# Substitutions in a minibinder against Spiroplasma RbfA

The starting design was a helical minibinder of 94 residues, modelled mainly against the C-terminal helix of 30S ribosome-binding factor RbfA from an unclassified Spiroplasma.

Target sequence: MVNVKFQRLQTTIQRLLTNILQKEIKDENEVLQKLIITEVKLNNDRTIAKVYYDSLVFQEQKPIIELAIKQNLWLIRKKLGQQLTIYKVPQLIFVYDQSLSESRKIEDILNKIKKDSSNF

Starting binder: SRRARDNQTIARTLAMILEKLAARFGPEELAKFAAKLRRLFAPGGDPSRGQKRMLIRVAAKAVELFSERELVSILGPEHRDDVREFIRLTRKYA

Binder L21, F25, L30, F33, V58 and L65 covered a hydrophobic stripe formed by target I106, I109, L110 and I113, while binder F66 and I74 helped enclose target F120. Along the edges, binder K36, R57 and E70 made salt bridges with target E102, E107 and K114, respectively. Binder S48 and R49 reached over to the target's strands at Y52 and E39.

Every structure and binding change here was computed, and none was checked by experiment. Each candidate was built on and compared with the parent, meaning the best design up to that point.

## 1. R49M/Q51S

When R49M/Q51S went into the binder, predicted affinity held. Methionine still lay against target E39 but lost arginine's backbone hydrogen bond to it, and serine gave up only glancing contacts with target D97 and S99. Binder S48 also lost its hydrogen bond to target D97. The starting design remained the parent.

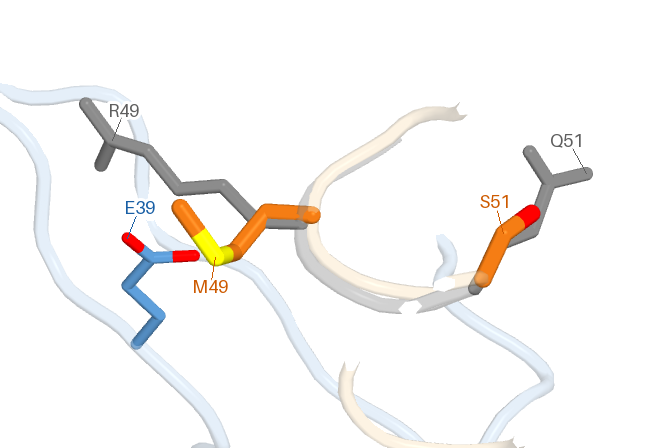
R49M/Q51S near target E39, with the old binder laid onto the new pose, old side chains in gray, new ones in orange and target residues in blue. The close-ups each come from a single predicted structure, whose polar contacts are dashed; only those that persist from model to model count as bonds in the text.

## 2. K36R

K36R came out as probably indistinguishable from the parent in modelled binding. Arginine reproduced lysine's packing and salt bridge with target E102, suggesting that either long cation could serve. Lysine stayed.

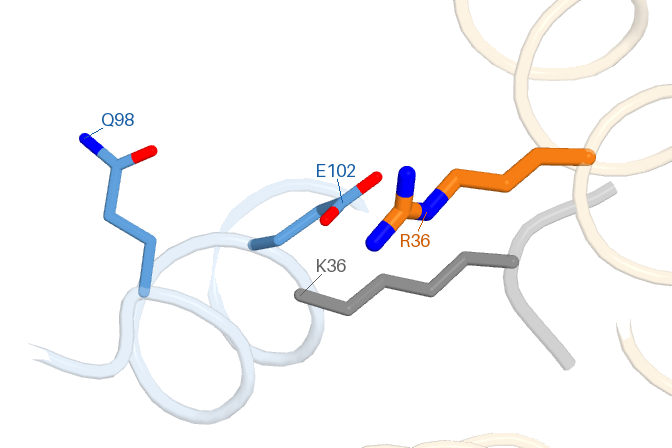
K36R beside target Q98 and E102.

## 3. P27V/K61Q

Predicted binding, given P27V/K61Q, stayed level. Valine took over the loop proline's contact with target I109, and glutamine in helix 3 rested against target E107 as lysine had. The pair was not carried forward.

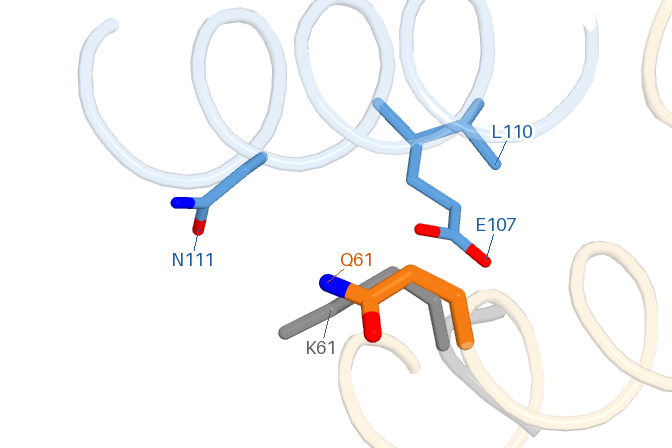
K61Q with target E107, L110 and N111.

## 4. S73V

As for S73V, the binder was expected to bind about as well as before. In helix 4, serine had only grazed target F120, whereas valine packed against it. That ring already had several binder neighbors, so another perhaps added little. Serine was retained.

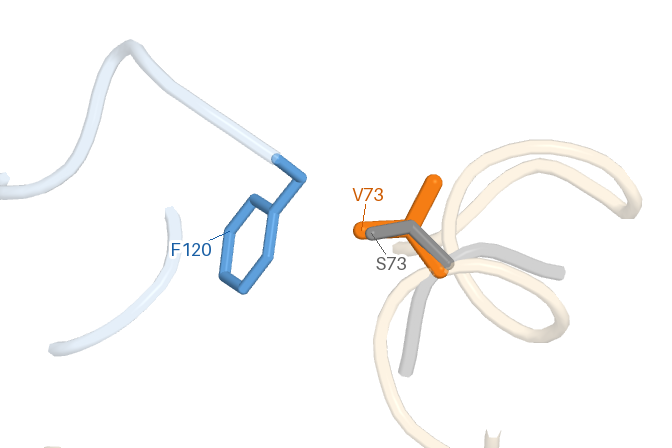
S73V next to target F120.

## 5. L21A/R24K

With L21A/R24K, the complex was predicted to stay as strong as before. Both helix 1 positions let go of target F120, and position 21 also left target I113, while binder F66 picked up target L110. This edge of the interface seemed tolerant, but the parent did not change.

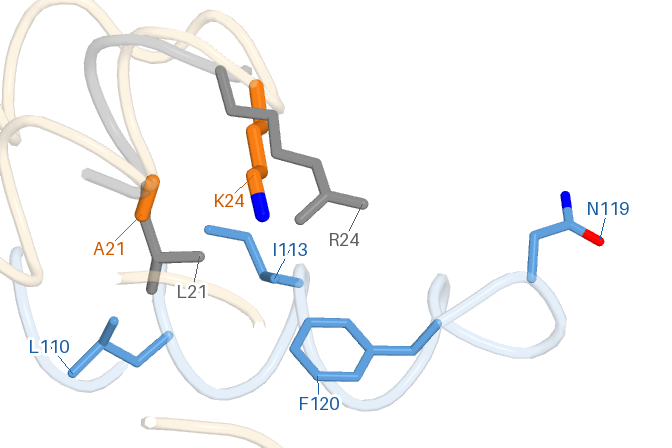
L21A/R24K with target L110, I113, N119 and F120.

## 6. S48L

S48L versus the parent gave the predicted binding advantage to the candidate. The loop serine had touched target Y52 and hydrogen-bonded to target D97. Leucine dropped that bond and packed against target K41 and Y52, probably because an aromatic ring and a lysine's carbon chain suit a larger nonpolar partner. This became the parent.

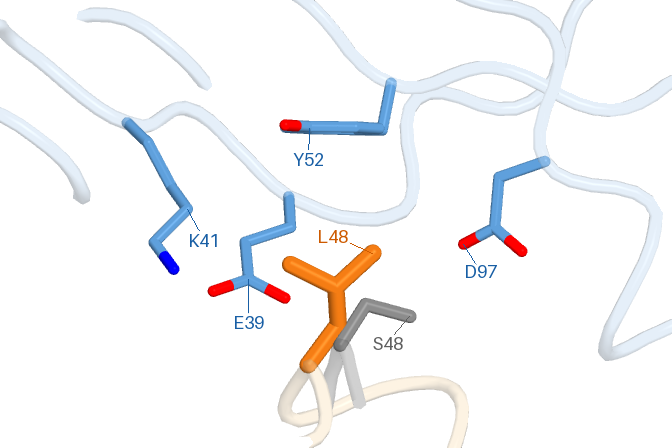
S48L among target E39, K41, Y52 and D97.

## 7. F33W/L48D

Putting F33W/L48D into the binder lowered its predicted affinity. Tryptophan in helix 2 kept phenylalanine's contact with target I106 but lost target E102, and aspartate made no lasting contact where leucine had met target K41 and Y52. Either loss could have mattered, and neither substitution was kept.

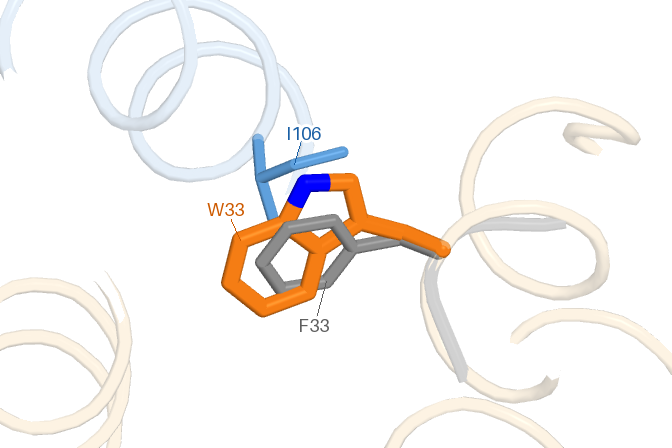
F33W beside target I106, with the old binder laid onto the new pose.

## 8. G50K

G50K was computed to be probably looser than the parent. Glycine, near the start of helix 3, had only brushed target E39 and S99. Lysine gained a backbone hydrogen bond to target E39, but binder R49 stopped packing there and binder M54 left target S103. The added bulk may have displaced its neighbors, and glycine stayed.

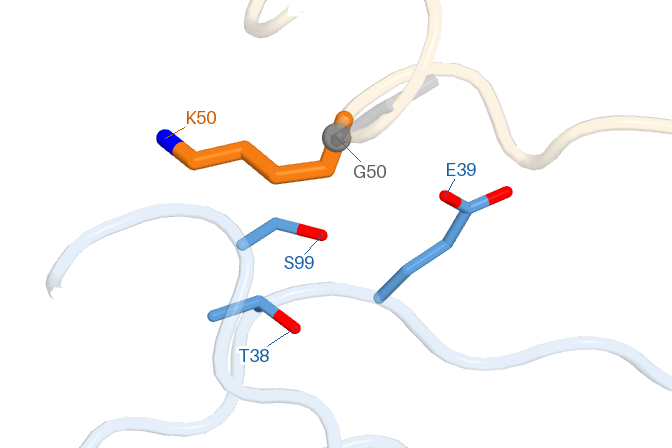
G50K with target T38, E39 and S99.

## 9. M54H/E70Q

Modelled binding, given M54H/E70Q, was about unchanged. Histidine added target L100 to methionine's contacts with target S99 and S103, while glutamine turned the salt bridge with target K114 into a hydrogen bond. Elsewhere, binder D46 gained a salt bridge with target K41 and binder V58 lost target I106. Gains and losses may have cancelled, and the parent stood.

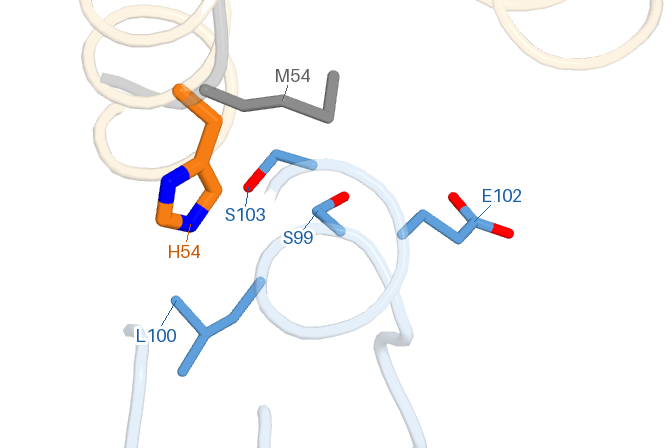
M54H with target S99, L100, E102 and S103.

## 10. R49E/L65E

As for R49E/L65E, the binder ended up with better predicted binding. At one end of helix 3, E49 preserved arginine's packing and backbone hydrogen bond with target E39. At the other, E65 gave up leucine's contact with target L110 but hydrogen-bonded to target N111 and stayed against target K114. Binder K61 now reached target L110, and binder G50 gained a backbone hydrogen bond to target E39.

Glutamate plausibly suited the asparagine and lysine facing position 65, but neither substitution was tried alone. Both were carried forward.

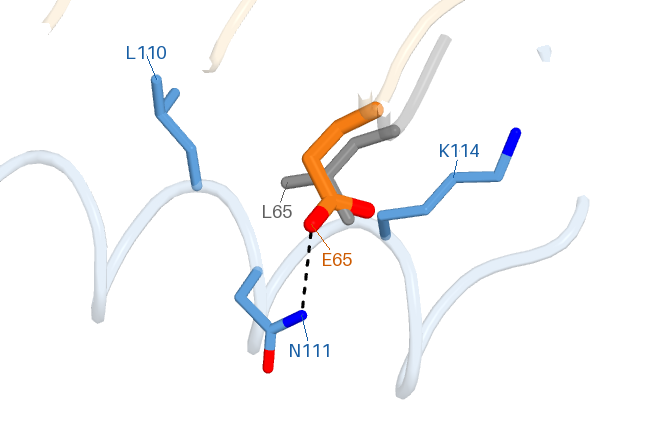
L65E beside target L110, N111 and K114.

## 11. L48T

Owing to L48T, the modelled complex weakened. Leucine had rested on target Y52, whereas threonine only skimmed target E39 and D97. The shorter, more polar side chain apparently covered the ring poorly, and new contacts from binder R57 to target L100 and S103 did not compensate. Leucine remained.

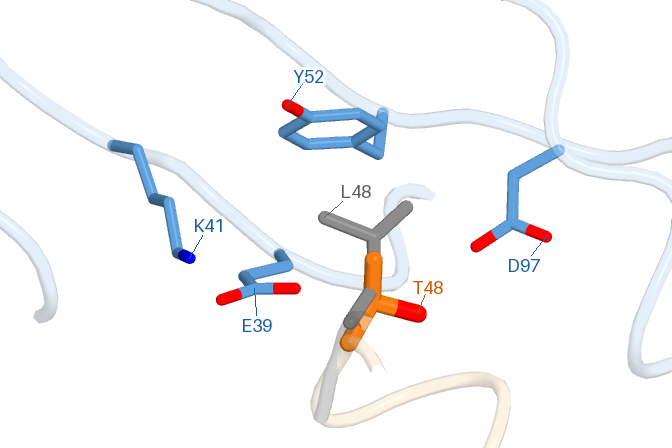
L48T with target E39, K41, Y52 and D97.

## 12. L48Q

L48Q versus the parent left the predicted binding advantage with the parent, which was kept. Glutamine lost target Y52 and found no stable replacement. Since glutamine is not short, this suggested that leucine's nonpolar character mattered beyond its reach.

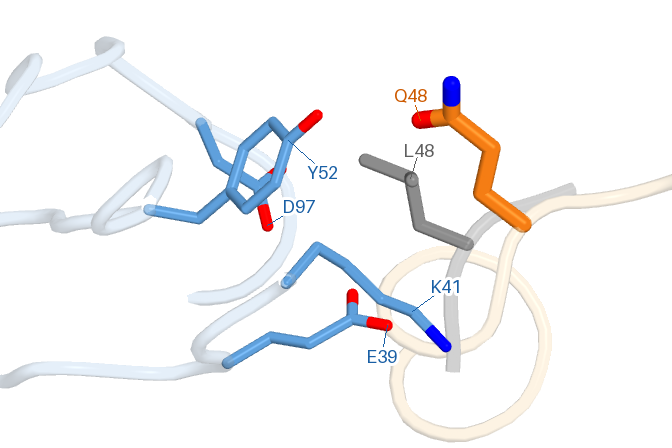
L48Q with target E39, K41, Y52 and D97.

## 13. A62D

When A62D went into the binder, predicted affinity fell sharply. Alanine in helix 3 had sat just within reach of target L110. The candidate had no reliable pose, so its contacts could not be read, but burying a charge beside the hydrophobic stripe was a likely cost. It was discarded.

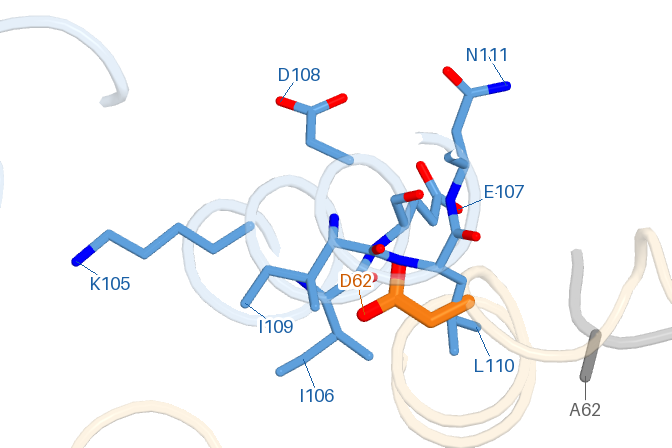
A62D laid onto the earlier design's pose, beside target K105 through N111.

## 14. F33H

F33H was computed to be probably tighter than the parent. Histidine kept phenylalanine's packing against target E102 and I106 and added a hydrogen bond to that glutamate. A ring that can donate a hydrogen bond seemed well matched to this boundary between acidic and nonpolar surface.

Elsewhere, binder R57 no longer sat near the like charge of target R104, although binder E49 came close to that of target E39. This candidate became the parent.

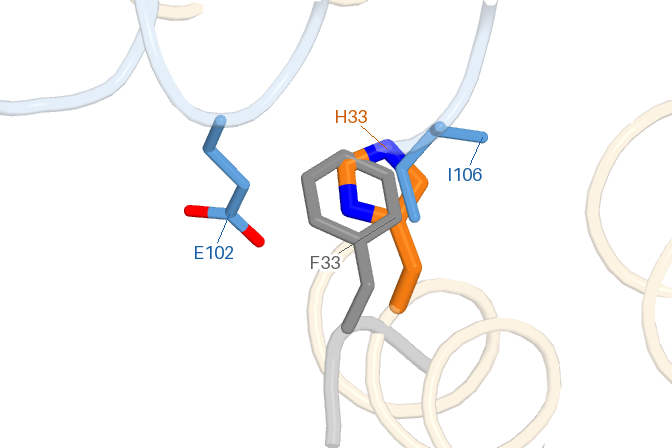
F33H beside target E102 and I106.

## 15. H33F/K61Q

Predicted binding, given H33F/K61Q, dropped steeply. Restoring phenylalanine removed the hydrogen bond to target E102, while glutamine kept lysine's contacts with target E107 and L110 but lacked its positive charge. Candidate 14 suggested that the reversion cost something. The share due to K61Q, earlier part of a neutral pair, was unresolved. Neither was kept.

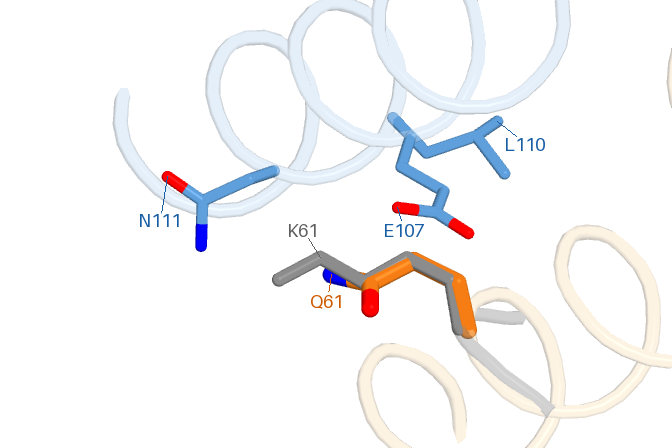
K61Q near target E107, L110 and N111.

## 16. P27V

As for P27V, the binder was expected to bind far worse. Valine touched target I109 just as proline had, so the local contacts did not explain the drop. Proline's rigidity may have helped in this parent, but the same substitution had been tolerated alongside K61Q in candidate 3, so any such effect depended on context. Proline stayed.

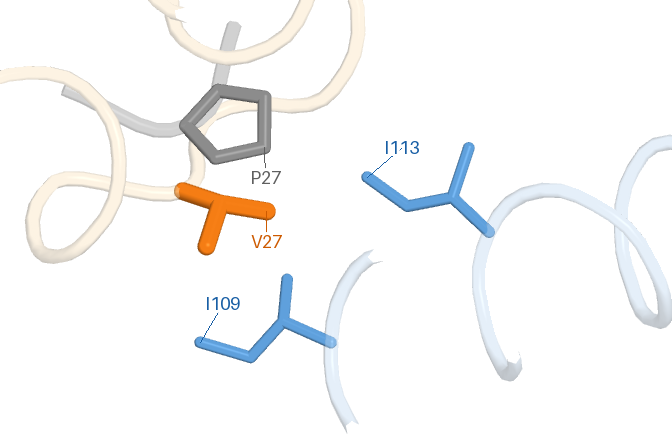
P27V with target I109 and I113.

## 17. K36F/L48T

With K36F/L48T, the modelled complex weakened greatly. Phenylalanine lost lysine's packing and salt bridge with target E102, and threonine traded target Y52 for a hydrogen bond to target D97. L48T alone had already hurt an earlier parent, and losing the charge pair probably added to that. The pair was dropped.

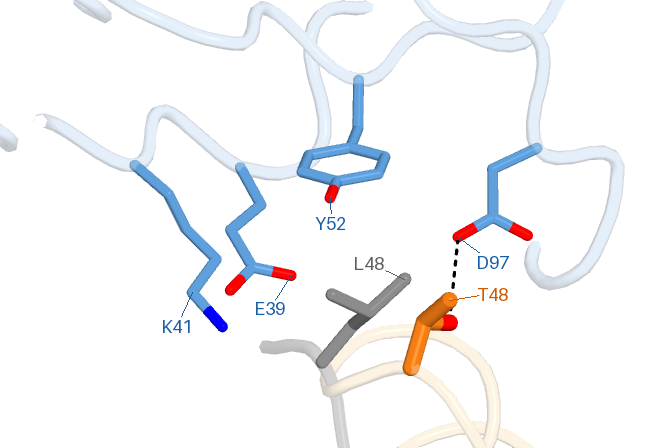
L48T among target E39, K41, Y52 and D97.

## 18. A62V

A62V versus the parent favored the parent in predicted binding. Valine packed against target L110, which alanine had barely reached, but binder E65 lost both its packing and its hydrogen bond with target N111. Together with A62D, this suggested little room for anything larger than alanine, which was retained.

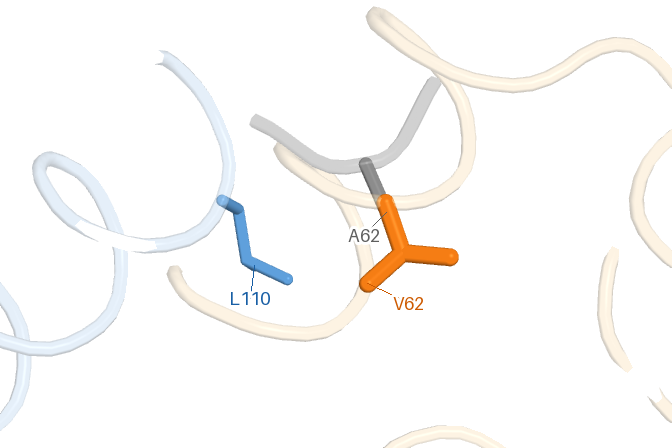
A62V next to target L110.

## The resulting design

The overall best was candidate 14, carrying F33H/S48L/R49E/L65E. It had a confidently modelled interface and was predicted to bind far better than the start.

Final binder: SRRARDNQTIARTLAMILEKLAARFGPEELAKHAAKLRRLFAPGGDPLEGQKRMLIRVAAKAVEEFSERELVSILGPEHRDDVREFIRLTRKYA

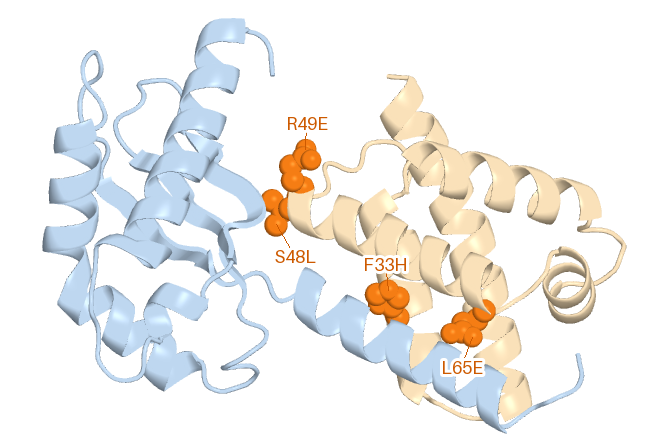
The whole final complex, with the target in pale blue, the binder in pale orange and side chains that differ from the start as orange spheres.

## What this target wanted from a binder

The predictions favored nonpolar cover over target I106, I109, I113 and F120, supplied by binder F25, P27, L30, V58, F66 and I74, though most of these were never varied. Around that core they favored polar partners: a hydrogen-bonding ring at binder 33 and a cation at binder 36 for target E102, with binder R57 and E70 facing target E107 and K114. Glutamates at binder 49 and 65 helped as a pair. Against target Y52, leucine was the best residue tried at binder 48.

The predictions argued against polar side chains at binder 48, lysine in place of binder G50, charge or extra bulk at binder A62 and, in the final background, valine in place of binder P27. Extra packing alone did not ensure better predicted binding, particularly when a neighbor lost contacts in exchange.